Mutating an antibody Fv against a single-stranded DNA-binding protein

The target is a single-stranded DNA-binding protein from Kickxellaceae: MGNVGNDPEEVTFNSGKKIVTFPLATSRRYKDPEGNIVEQTYWHKIRIGGQIADSALNIVKKGCLVQVEGSIRYDNFTNKDGIDVHRTSIVADKYQIHAFAKRKENNSEEQAGAAEE

The starting antibody Fv is: VH: EVQLQESGPSLVKPSQTLSLTCSVTGDLSSINSDSWIRKFPGNKLEYMGYIVLERYKAYHPSLKSRISITRDTSKNQYYLQLNSVTTEDTATYYCARNQNEYWGQGTSVTVSS VL: DIVLTQSPATLSVTPGDSVSLSCRASQSVGLVLHWYQQKSHESPRLLIKYASYRESGIPSRFSGSGSGTDFTLSINSVETEDFGMYFCQQQFDLPFTFGGGTKLEIK

All structures and binding effects described here come from prediction, not measurement. Numbering is sequential along each chain. H: and L: mark the heavy and light chains, and target residues have no prefix.

The site combines strands spanning Leu65 to Glu69 and Lys94 to His98, a helix bearing Ser55 and Ile59, and the loop residues Met1, Phe100 and Lys102. The heavy chain meets the strands and Met1, while the light chain covers the helix and Phe100. Each design mutates the baseline, the best design so far.

Design 1. Following L:D93W, the complex is predicted to be about equally stable. In CDR-L3, L:Asp93 only grazes Lys102, whereas tryptophan lies against it. The added contact may simply offset the loss of a negative charge near the lysine. The baseline is unchanged.

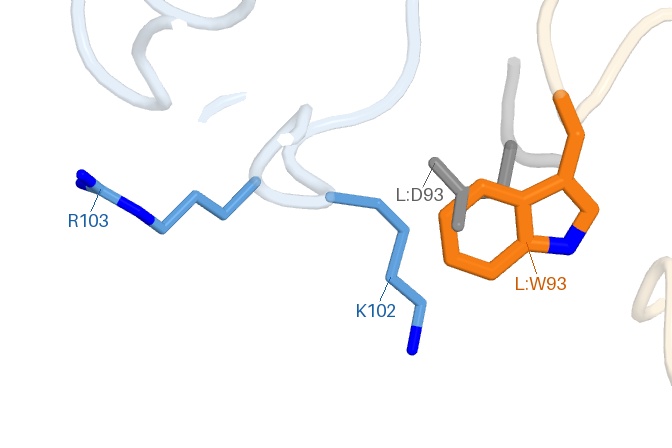
L:D93W beside Lys102 and Arg103, with the old side chain gray, the new one orange and target residues blue. The close-ups each come from a single predicted structure, whose polar contacts are dashed; the text goes by what most predictions agree on, which may be fewer bonds.

Design 2. The mutation is H:V52N, and the predicted verdict is a large loss. H:Val52 in CDR-H2 rests against Met1 and His98; with asparagine, the binder cannot be placed reliably. A polar amide probably suits this snug contact poorly, and valine stays.

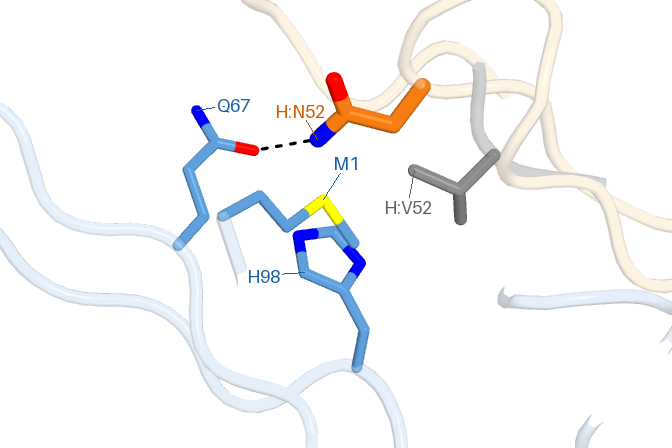
H:V52N with Met1, Gln67 and His98.

Design 3. Once L:Y50L is made, the modelled interaction is preserved. Leucine in CDR-L2 contacts Ile59 and Phe100 as tyrosine does, suggesting that a hydrophobic side chain suffices. The binder shifts, gaining heavy-chain contacts with Leu65, His98 and Ala99 but parting L:Tyr53 from Ser55. The baseline keeps tyrosine.

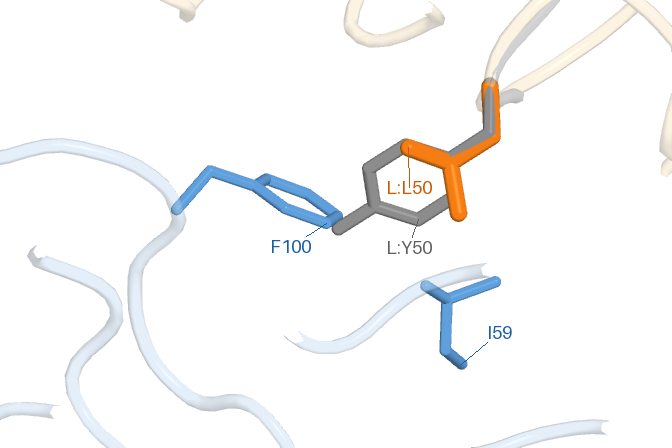
L:Y50L with Ile59 and Phe100, the old binder overlaid on the new pose.

Design 4. With L:Y53V under evaluation, the result is a looser predicted binder than the baseline. L:Tyr53 in CDR-L2 lies on the helix at Ser55 and Ile59. The valine variant has no dependable pose, perhaps because the short side chain cannot reach them, and is discarded.

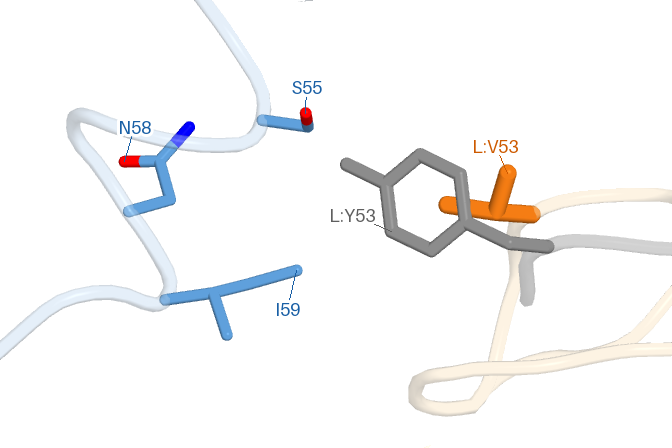
L:Y53V with Ser55, Asn58 and Ile59.

Design 5. Following H:V52T, the computed complex is about as stable as the baseline, which stands. Threonine keeps Met1 but loses His98. In a shifted pose, H:Gln99 meets Gln96 and L:Tyr53 hydrogen-bonds to Asn58, while H:Leu53 leaves Met1 and L:Tyr50 leaves Phe100. Threonine's valine-like branching may explain why it is tolerated where asparagine is not.

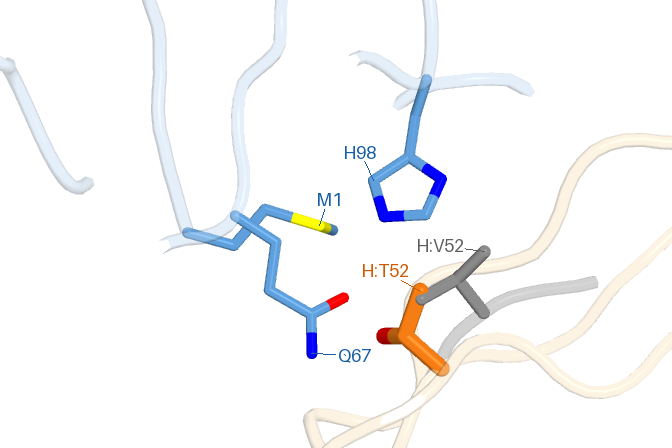
H:V52T with Met1, Gln67 and His98.

Design 6. For H:A58K, the predicted verdict is a gain. H:Ala58 in CDR-H2 makes no lasting contact, but the longer lysine reaches Glu110, where opposite charges probably help. In CDR-H3, H:Asn98 gains a hydrogen bond to Gln96, and H:Gln99 settles against the same residue. This design becomes the baseline.

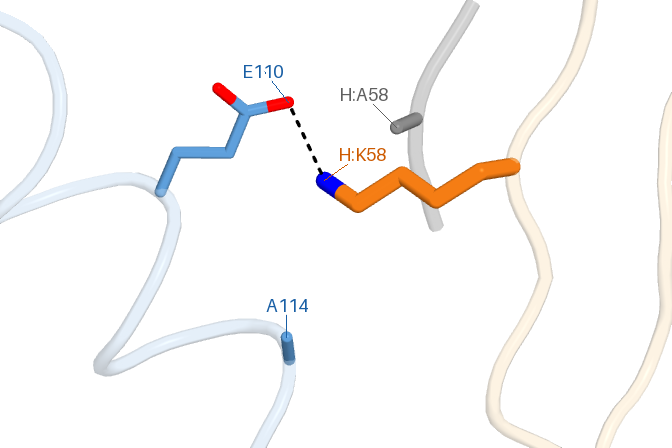
H:A58K with Glu110 and Ala114.

Design 7. Once H:N98E is made, the predicted interaction holds at about the baseline's level. H:Asn98's hydrogen bond to Gln96 gives way to a salt bridge between glutamate and Lys94. The exchange appears even, and asparagine is retained.

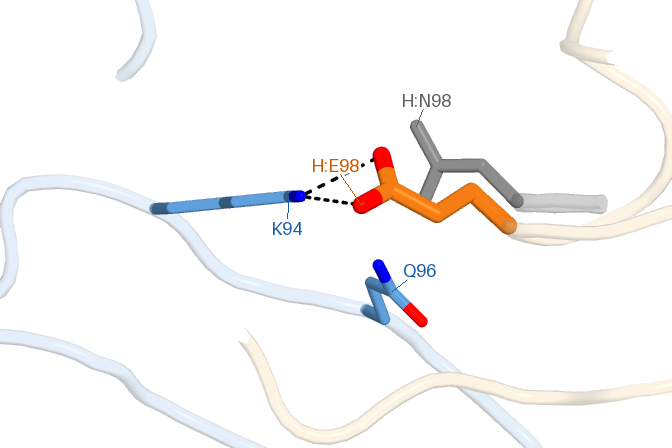
H:N98E with Lys94 and Gln96.

Design 8. Evaluating H:Y56G gives a binder expected to be far looser. H:Tyr56 in CDR-H2 covers the hydrophobic Met1 and Leu65. Glycine removes the ring and frees the backbone, either of which could explain why no trustworthy pose emerges. The mutation is dropped.

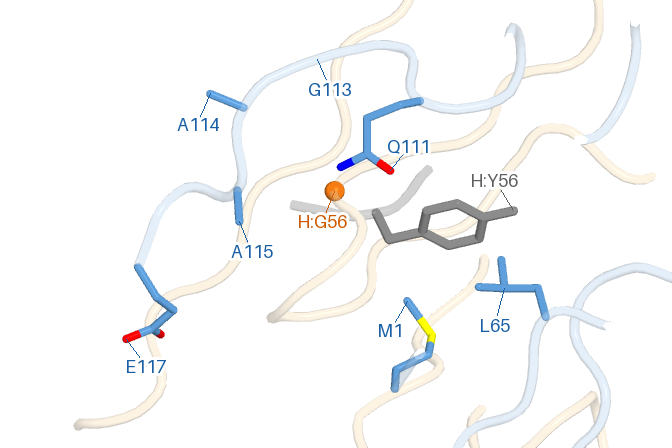
H:Y56G with target residues including Met1, Leu65 and Gln111.

Design 9. Following L:Y53T, the modelled complex is much less stable. In the current baseline, L:Tyr53 hydrogen-bonds to Asp54 and Asn58 besides lying on Ser55 and Ile59. Threonine sustains none of these contacts, and H:Gln99 loses its packing against Gln96. Like valine, threonine seems too short, so tyrosine stays.

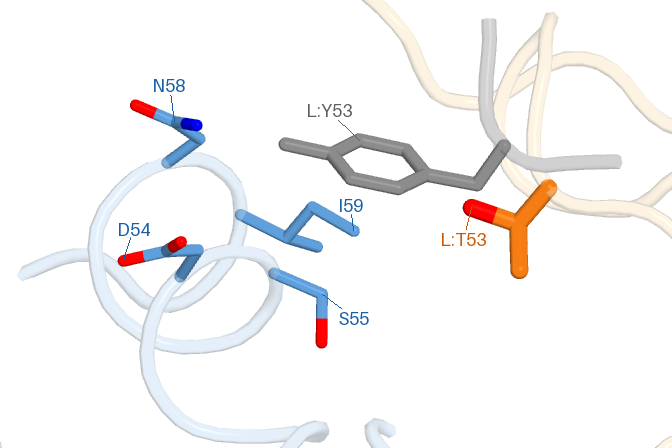
L:Y53T with Asp54, Ser55, Asn58 and Ile59.

Design 10. For H:V52Q, the computed verdict is a large loss. Valine's fit against Met1 and His98 gives way to an uncertain placement of the binder. Both amides fare badly while threonine is tolerated, so a compact, beta-branched shape probably matters more than polarity alone. Valine remains.

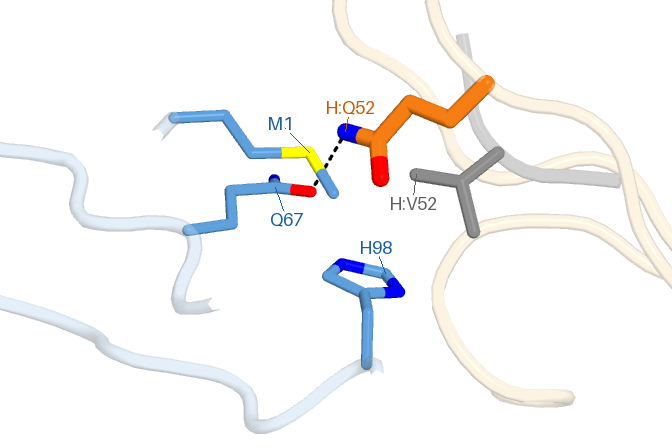
H:V52Q with Met1, Gln67 and His98.

Design 11. Once L:Y50N is made, the predicted interaction is undermined. Asparagine keeps tyrosine's contact with Ile59 but not with Phe100. Since leucine is tolerated, the likely cause is too little nonpolar surface for this hydrophobic patch. The baseline stands.

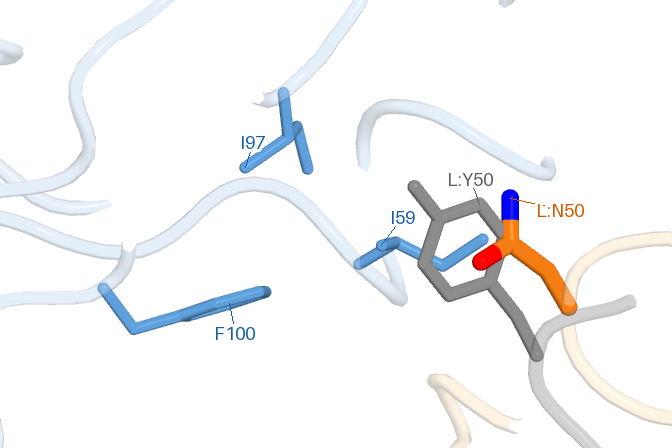
L:Y50N with Ile59, Ile97 and Phe100.

Design 12. With H:I31F under evaluation, the result is a tighter predicted binder. H:Ile31 in CDR-H1 touches Gln67, and phenylalanine extends the contact to Glu69. The broad ring plausibly covers more of the strand's surface. H:I31F joins H:A58K in the baseline.

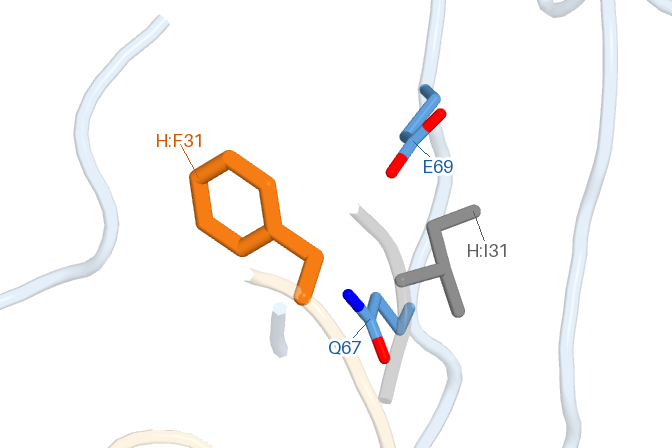
H:I31F with Gln67 and Glu69, the old binder overlaid on the new pose.

Design 13. Following L:D93W on this newer baseline, computed stability is again about equal. Tryptophan turns aspartate's glancing contact with Lys102 into a fuller one, but extra bulk here seems to bring no net benefit. Aspartate stays.

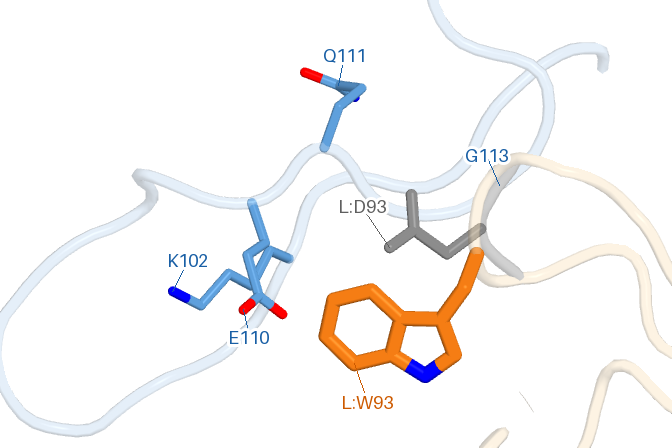
L:D93W with Lys102, Glu110 and Gln111, the old binder overlaid on the new pose.

Design 14. H:N98E is also retested, and the predicted verdict is neutral. This time glutamate gives up the hydrogen bond to Gln96 and only brushes that residue and Lys94. A contact gained between L:Tyr50 and Phe100 may compensate. The mutation is not carried forward.

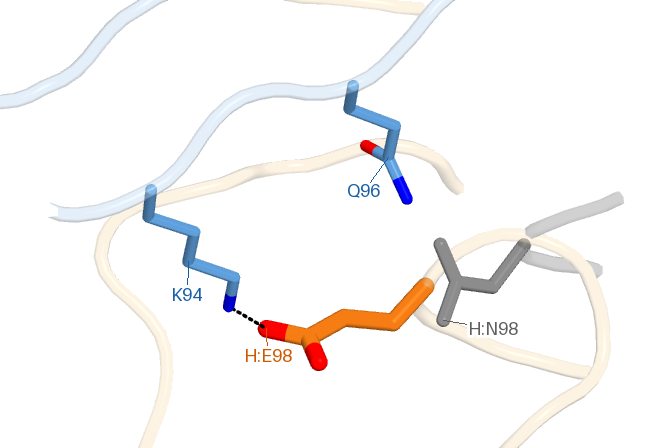
H:N98E beside Lys94 and Gln96.

Design 15. Once L:F96E is made, the modelled interaction is weakened. Neither side chain at this CDR-L3 position steadily touches the target. The pose shifts and H:Tyr50 gains a hydrogen bond to His98, so the contacts do not explain the loss. A charge here might disturb packing within the antibody. Phenylalanine is kept.

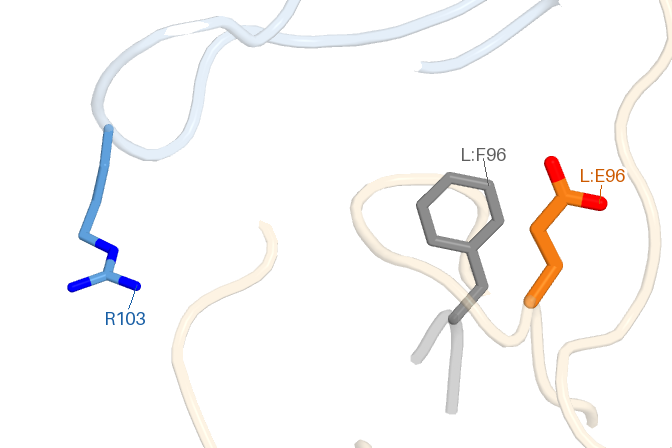
L:F96E with Arg103.

Design 16. For H:S33R, the computed verdict is a gain. H:Ser33 in CDR-H1 scarcely reaches His98, whereas arginine lies against it and hydrogen-bonds to the Ile97 backbone. H:Asn98 also gains packing against Gln96. Together these apparently outweigh the loss of H:Gln99's bond to the Ile97 backbone and H:Val52's contact with Met1. The mutation enters the baseline.

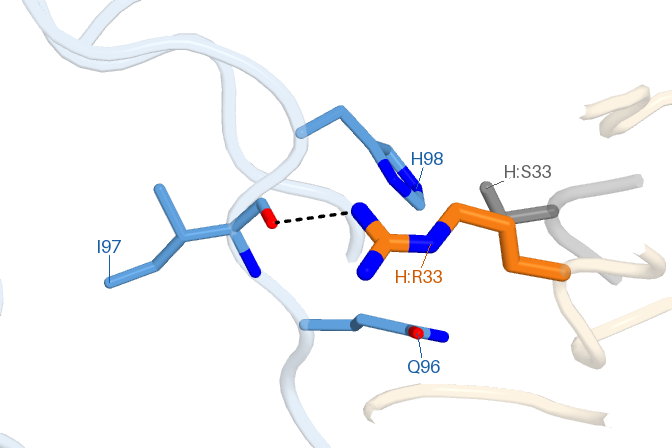
H:S33R with Gln96, Ile97 and His98.

Design 17. Following L:F92Y, the complex is predicted to be about equally stable. Either ring at this CDR-L3 position rests on Phe100, and tyrosine adds a hydrogen bond to the Ala101 backbone. That bond may only repay the cost of removing water from the hydroxyl. The baseline is unchanged.

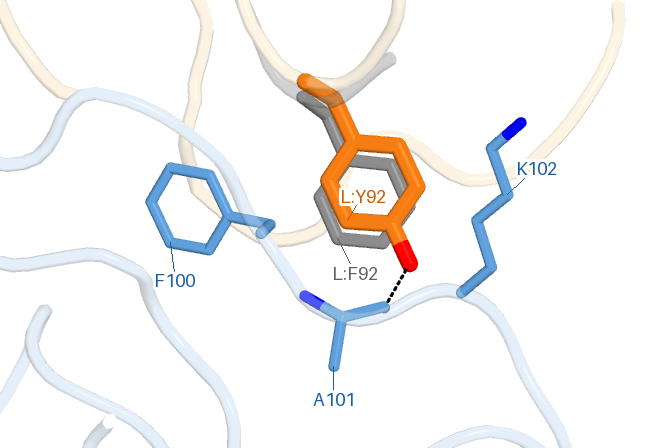
L:F92Y with Phe100, Ala101 and Lys102.

The best overall is design 16, carrying H:I31F, H:S33R and H:A58K. It is predicted to bind far better than the starting Fv, with moderate confidence in the modelled interface.

Its sequence is: VH: EVQLQESGPSLVKPSQTLSLTCSVTGDLSSFNRDSWIRKFPGNKLEYMGYIVLERYKKYHPSLKSRISITRDTSKNQYYLQLNSVTTEDTATYYCARNQNEYWGQGTSVTVSS VL: DIVLTQSPATLSVTPGDSVSLSCRASQSVGLVLHWYQQKSHESPRLLIKYASYRESGIPSRFSGSGSGTDFTLSINSVETEDFGMYFCQQQFDLPFTFGGGTKLEIK

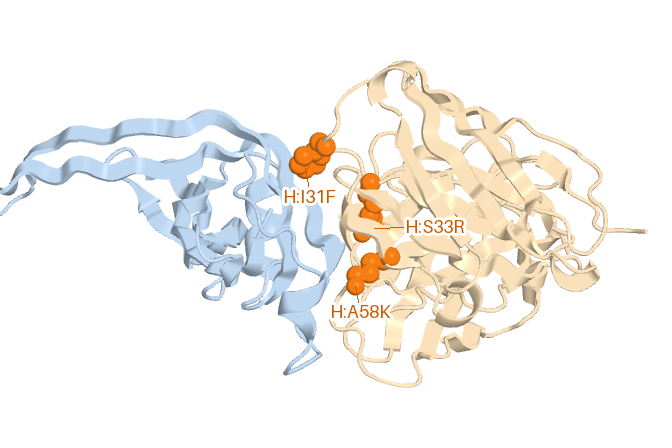
The final complex, with the target pale blue, the binder pale orange and the mutated side chains as orange spheres.

Against this target, the predictions favor heavy-chain side chains large enough to reach their partners. The aromatic H:Phe31 spans Gln67 to Glu69 and Lys94 to Gln96 in the final model, H:Arg33 donates a hydrogen bond to the Ile97 backbone, and H:Lys58 forms a salt bridge with Glu110. They also favor keeping a compact, beta-branched residue at H:52, the ring of H:Tyr56 over Met1 and Leu65, L:Tyr53 on the helix, and tyrosine or leucine at L:50 beside Ile59.

The mutations tried at H:98, L:92 and L:93 make little predicted difference. The models disfavor amides at H:52, asparagine at L:50, glycine at H:56, short side chains at L:53, and glutamate at L:96, even though that last position makes no steady contact with the target.